# Substitutions in a nanobody against bacterial protein ren

The target is protein ren from bacteria, and the sequence used here may be just one domain of it.

Target sequence: MTGKEAIIHYLGTHNSFCAPDVAALTGATVTSINQAAAKMARAGLLVIEGKVWRTVYYRFATREEREGKMSTNLIMGAASQTGRT

The binder is a 118-residue nanobody (VHH).

Starting sequence: ELQLVESGGGLVQAGGSLTVSCAASGFTSDNYLMHWSRQAPGKERELVATILSSGSIHYADTVKGRFTISRDNAKNTLYLQMNSLKPEDTAMYYCARLDYYDGGKRYWGQGTQVTVSG

Structure prediction before any mutation:
Amino acid sequence: MTGKEAIIHYLGTHNSFCAPDVAALTGATVTSINQAAAKMARAGLLVIEGKVWRTVYYRFATREEREGKMSTNLIMGAASQTGRT
Amino acid sequence: ELQLVESGGGLVQAGGSLTVSCAASGFTSDNYLMHWSRQAPGKERELVATILSSGSIHYADTVKGRFTISRDNAKNTLYLQMNSLKPEDTAMYYCARLDYYDGGKRYWGQGTQVTVSG
Repeated sequence: MTGKEAIIHYLGTHNSFCAPDVAALTGATVTSINQAAAKMARAGLLVIEGKVWRTVYYRFATREEREGKMSTNLIMGAASQTGRT
Repeated sequence: ELQLVESGGGLVQAGGSLTVSCAASGFTSDNYLMHWSRQAPGKERELVATILSSGSIHYADTVKGRFTISRDNAKNTLYLQMNSLKPEDTAMYYCARLDYYDGGKRYWGQGTQVTVSG
């Protein structure tokens, strides 16, 4: 399973992700997940939801965020969700 | 109108088989994932199986080798074939769909009950 596939599968049942959580669920490596997340974010498919310590949380971009050419604002939030259900 | 409707649930004896279906209507995106999840009383909803529009499939470890997810794109229908059923498979089974190019919208069906006795 590629890092991109792992992210998409994980987000099927979670609203956001961090790389360790996706790795734990899917068996993909944290490195491949981080690389895929960066590529997907640059392509406008993901946005950064927040950061807790050194852990970045992502979610899928909405259509408005993707189509509106939203600048890649880092949304820094202490209340990042852990991806449960 | 966007809809997911599950069917095919019922009572089955341990060791038996059952197929549940999810009819999808109104969806037009080709960039999606669909999944089956289940929830037993007093427990959290858990992922069972996922299929991406690309055809990539993932199973939860608890069902791997016993359950098969598939889809019929011509009928817009998702299937879960469940074999070698156990009492612990008893749950409400939910179909869900997410368009991952519009990532704020996840759709859920109403669920279909699967009860495994014995």

Numbering runs sequentially along each chain rather than by an antibody scheme. All structures and binding effects here are predictions, not measurements, and may be mistaken.

The site has two parts. Target residues E5, I8, H9, L11, G12 and T13 form a helical face, met by the binder's CDR1, CDR2, framework residue L47 and part of CDR3. Beside it, target residues L45, F60, A61, R63 and R66 form a patch that receives CDR3. Each mutant is built on the running best, initially the starting design, and compared with it.

## R106Y

Binder R106 in CDR3 hydrogen-bonds to the backbone of target L11 and G12. With tyrosine there, the predicted effect is negative. The mutant has no reliable binding pose, so this design may depend on the arginine's backbone bonds.

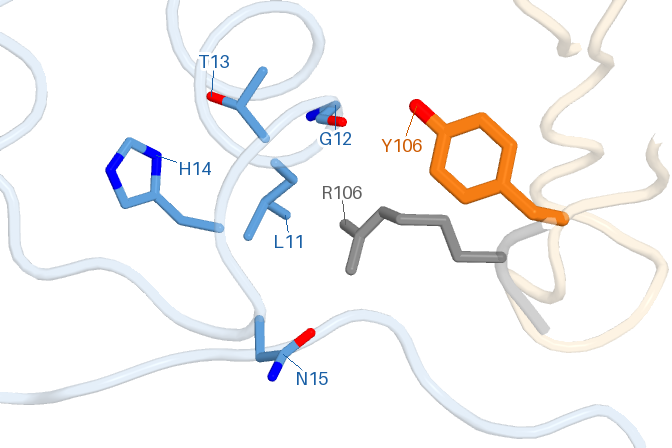
R106Y beside target L11 through N15, with the old side chain gray, the new one orange and target residues blue. Only one of the repeated predictions is pictured each time, with dashes for its possible hydrogen bonds; the description keeps to bonds found in a majority of the models.

## L52S and I57Y

In CDR2, binder L52 rests against target E5, I8 and H9, while binder I57 only grazes H9. The pair has a negative predicted effect, and its placement is uncertain. Serine probably covers the helix less well than leucine, but the two substitutions cannot be separated.

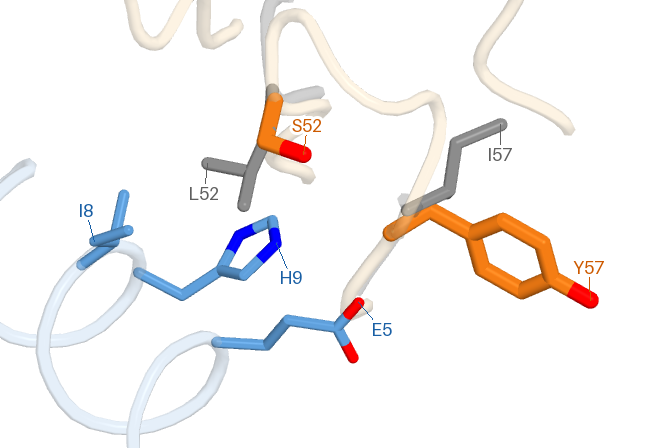
L52S and I57Y near target E5, I8 and H9.

## G104N

Binder G104 in CDR3 has no consistent contact with the target. The predicted effect of asparagine is negative, and no dependable pose emerges. Contacts do not explain this, though the loop may need glycine's flexibility.

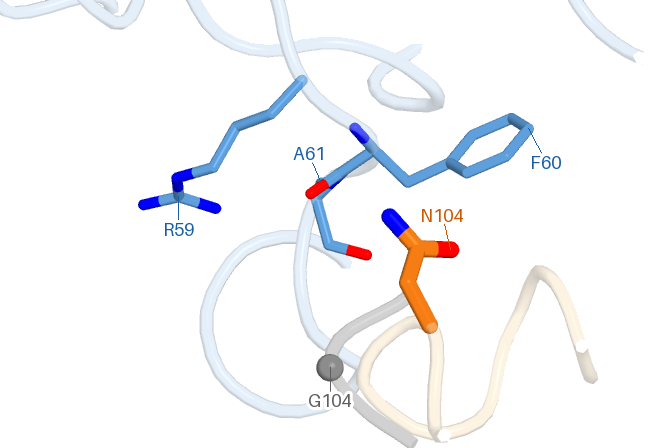
G104N laid onto the earlier design's pose, near target R59, F60 and A61.

## G104S

The same glycine, still without a steady target partner, becomes serine. This substitution is also negative in the prediction and leaves the pose unresolved. Even a small side chain may crowd the loop or restrict its backbone.

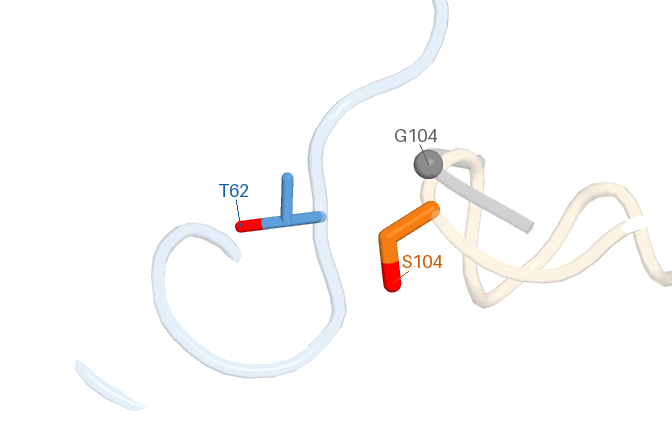
G104S near target T62.

## Y100E

Glutamate replaces binder Y100, a CDR3 residue lying against target I8 and F60. The predicted effect is negative. No new contacts can be assigned, but a charge probably suits these hydrophobic partners less well than an aromatic ring does.

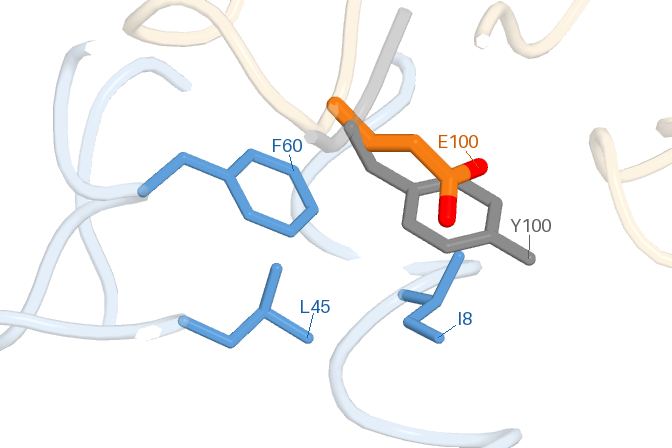
Y100E with target I8, L45 and F60.

## D102W

Binder D102 in CDR3 engages target R63 through packing, a salt bridge and a hydrogen bond to its backbone. Tryptophan gives a negative predicted effect, with no trustworthy pose. Either the lost charge or the added bulk could be responsible.

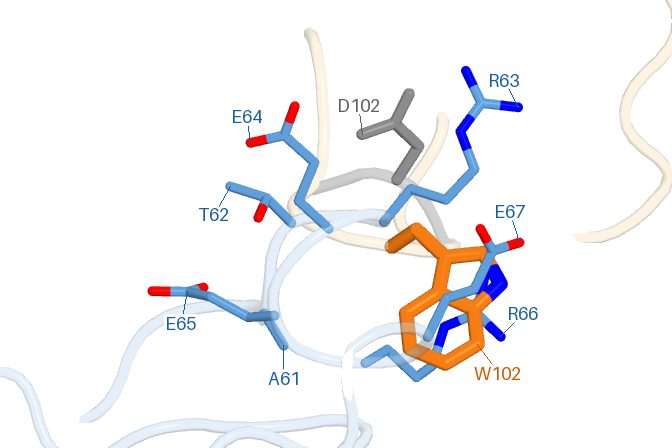
D102W laid onto the earlier design's pose, beside target A61 through E67.

## T50Q and Y100W

Binder T50 in CDR2 touches target H9, and binder Y100 sits on target I8 and F60. Together the substitutions have a positive predicted effect, and both enter the running best.

Q50 keeps the packing and adds hydrogen bonds to the side chain and backbone of H9. W100 retains the tyrosine's partners, while binder D102 loses its bond to the backbone of target R63. Glutamine's longer polar reach and tryptophan's broader ring could each help, so neither takes sole credit.

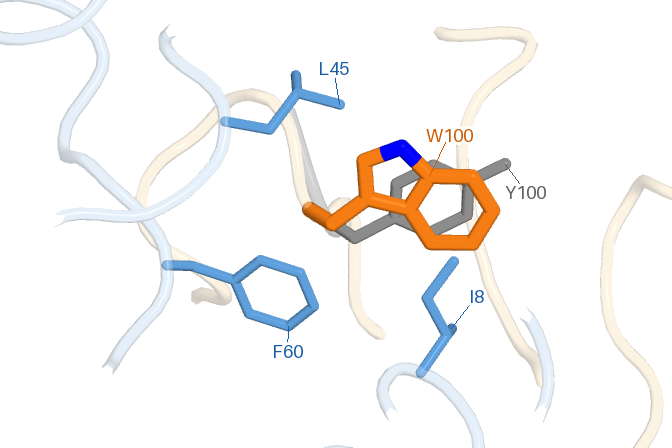
Y100W with target I8, L45 and F60.

## I57T

Binder I57, which only brushes target H9, becomes threonine. The predicted effect is neutral, so isoleucine stays. T57 lightly touches target M1 and H9, and binder Q50 stops packing against H9. Position 57 seems peripheral to the interface.

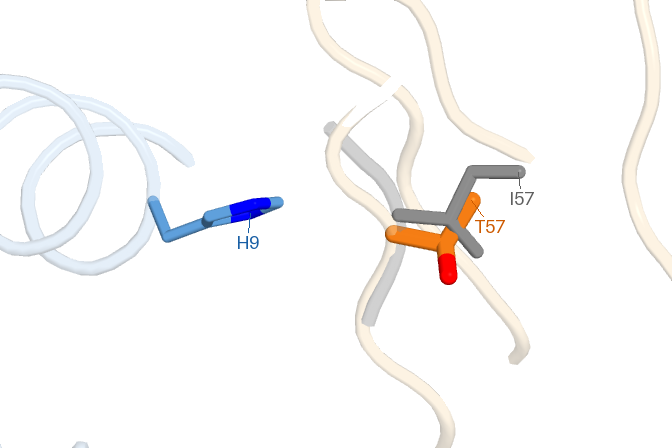
I57T near target H9.

## Q50T and Y101S

Binder Q50, bonded to target H9, reverts to threonine. Serine replaces binder Y101 in CDR3, which lies against target L45 and R66 and bonds to R66 through its own backbone. The predicted effect is strongly negative, and the binder cannot be placed with confidence. Both parts of the site probably lose support, in unknown proportions.

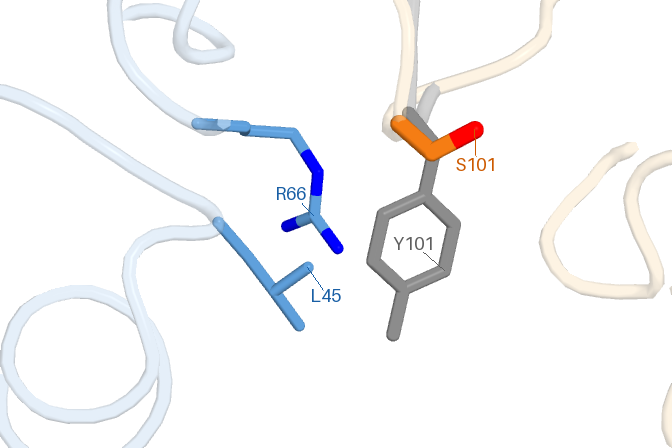
Y101S with target L45 and R66.

## S56H

Binder S56 in CDR2 contacts target E5 and hydrogen-bonds to target H9. For histidine, the predicted effect is sharply negative. No clear pose results, perhaps because a ring cannot fit where the small hydroxyl sits against the helix.

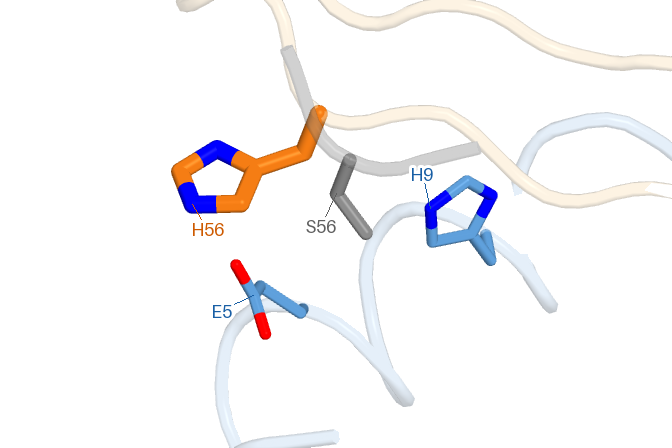
S56H with target E5 and H9.

## H58Q

Glutamine takes the place of binder H58, a CDR2 residue leaning on target H9. The prediction is essentially unchanged, and the substitution is not kept. Q58 makes the same contact, which suggests that histidine is not specifically required.

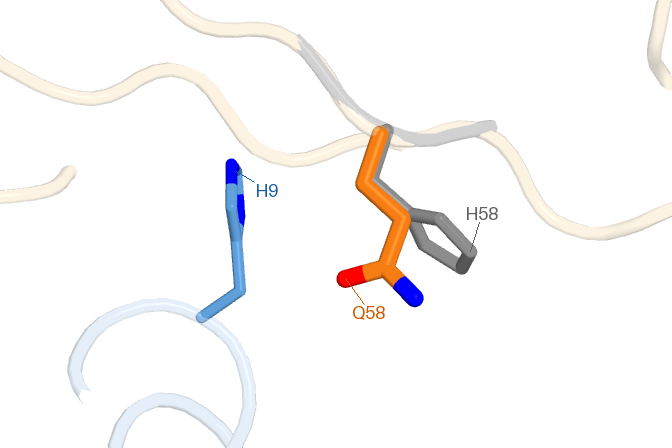
H58Q beside target H9.

## S54E and R106T

Binder S54 in CDR2 skims target E5, and binder R106 bonds to the backbone of target L11 and G12. This mutant shows a large negative predicted effect and no settled pose. Glutamate may repel E5, and threonine may be too short to reach the backbone, but neither substitution is tested alone.

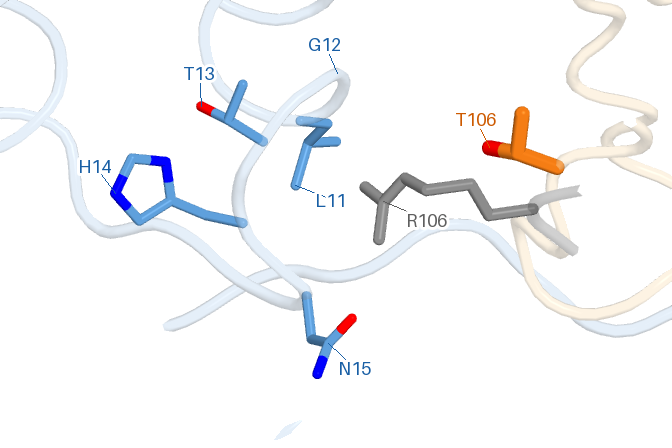
R106T beside target L11 through N15.

## Q50L

Binder Q50 packs against target H9 and bonds to its side chain and backbone. Leucine's predicted effect is strongly negative, leaving the interface undefined. Leucine is similar in size but has no side-chain hydrogen-bonding groups, so the amide probably matters.

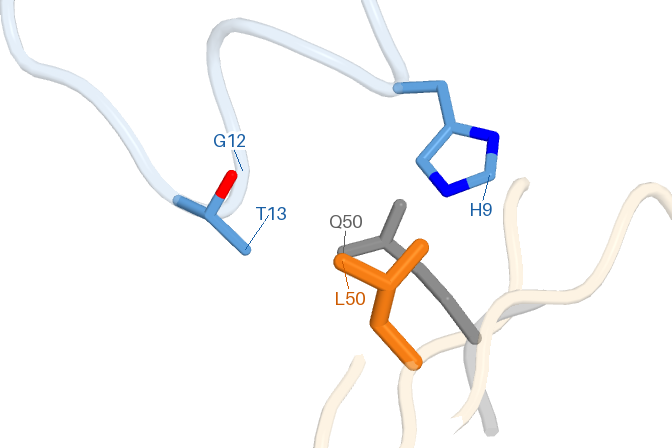
Q50L with target H9, G12 and T13.

## H58F

Binder H58, resting on target H9, becomes phenylalanine. The predicted effect is positive, and F58 joins Q50 and W100 in the running best. The ring keeps the H9 contact and also reaches target L25. A nonpolar face likely suits that leucine better than histidine or glutamine does.

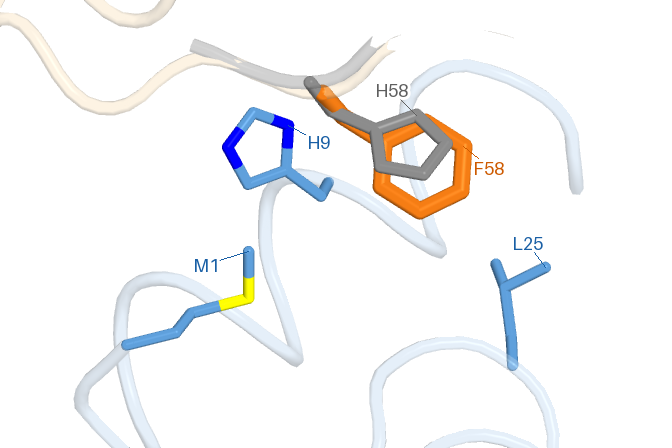
H58F with target M1, H9 and L25.

## Q50L and W100E

Binder Q50 hydrogen-bonds to target H9, while binder W100 covers target I8 and F60. Substituting both is strongly negative in the prediction, with no credible pose. Leucine at 50 and glutamate at 100 are each unfavorable alone in earlier designs, so both may contribute.

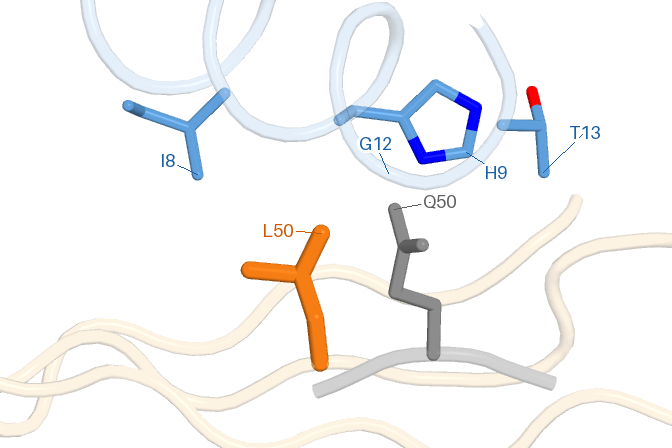
Q50L with target I8, H9, G12 and T13.

## L52N and G104F

Binder L52 spans target E5, I8 and H9, and binder G104 now just reaches target F60. The predicted effect is heavily negative, and the new contacts are unknown. A polar residue may weaken packing at 52, and a ring may distort the loop at 104, although their shares cannot be told apart.

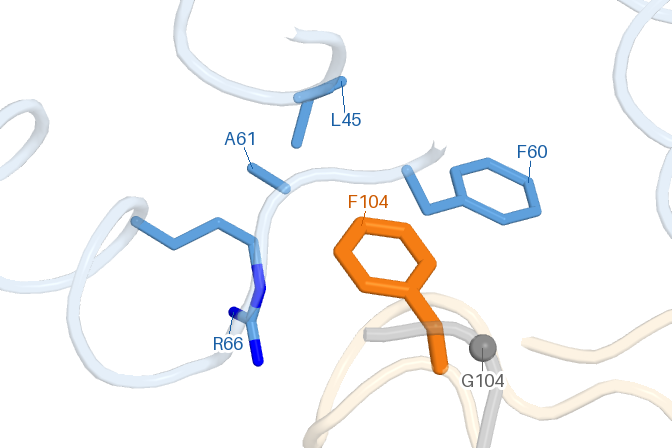
G104F with target L45, F60, A61 and R66.

## R106Y

In the running best, binder R106 bonds to the backbone of target G12 but no longer to L11. Here tyrosine has a positive predicted effect and is carried forward. Y106 keeps a bond to the G12 backbone and also packs against that residue, whose lack of a side chain leaves room for a ring.

The same substitution is negative in the starting design. Possibly Q50, W100 and F58 now steady the pose enough for tyrosine to fit, while arginine has less to contribute.

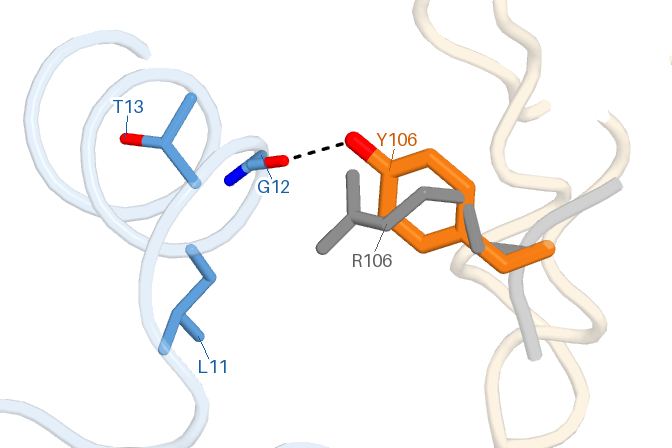
R106Y with target L11, G12 and T13.

## S53D

Binder S53 in CDR2 makes no lasting target contact. Aspartate has a neutral predicted effect, and serine is retained. D53 finds no partner either, which may explain the tolerance, although binder D102 loses its packing against target R63.

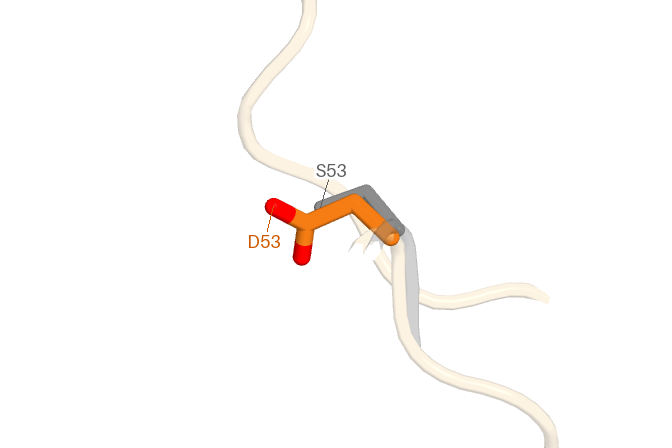
S53D, with no target residue close enough to be drawn.

## The overall best design

The overall best carries T50Q, H58F, Y100W and R106Y. Its predicted binding is far better than that of the starting design, and its interface is modelled with moderate confidence.

Final sequence: ELQLVESGGGLVQAGGSLTVSCAASGFTSDNYLMHWSRQAPGKERELVAQILSSGSIFYADTVKGRFTISRDNAKNTLYLQMNSLKPEDTAMYYCARLDWYDGGKYYWGQGTQVTVSG

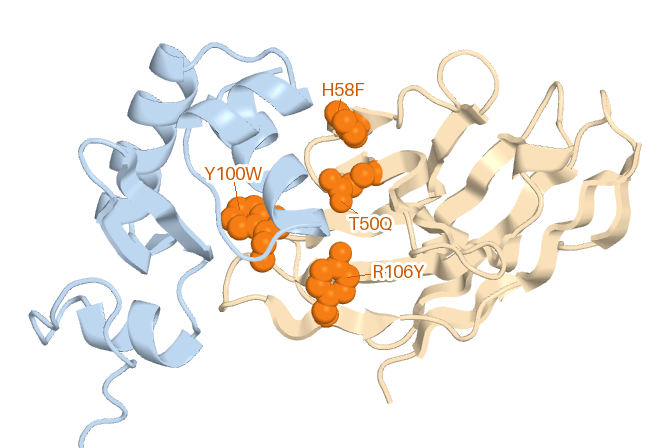
The whole final complex, with the target pale blue, the binder pale orange and side chains that differ from the start as orange spheres.

## What this target wants from a binder

On the helical face, the predictions favor surrounding target H9 with both hydrogen bonds and packing. Binder Q50 supplies an amide and S56 a small hydroxyl, while hydrophobic L52 and F58 lie against it, with F58 extending to target L25. In the final model, binder S54 also bonds to target E5, binder L33 covers target I8 and G12, and binder L47 meets target T13. Tyrosine at binder 106 suits target G12, but is favored only in the design carrying the other retained substitutions.

On the neighboring patch, the predictions favor aromatic residues followed by an acid. Binder W100 covers target I8, L45 and F60, and binder Y101 meets target L45 and R66. Binder D102 touches target R63 and now forms its salt bridge with R66, while binder G103 pairs backbone to backbone with target A61.

The predictions argue against leucine at binder position 50, bulk at 56, an acid at 100, tryptophan at 102 and replacing glycine at 104. Polar residues at 52, glutamate at 54, tyrosine at 57, serine at 101 and threonine at 106 are suspect, but appear only in paired substitutions.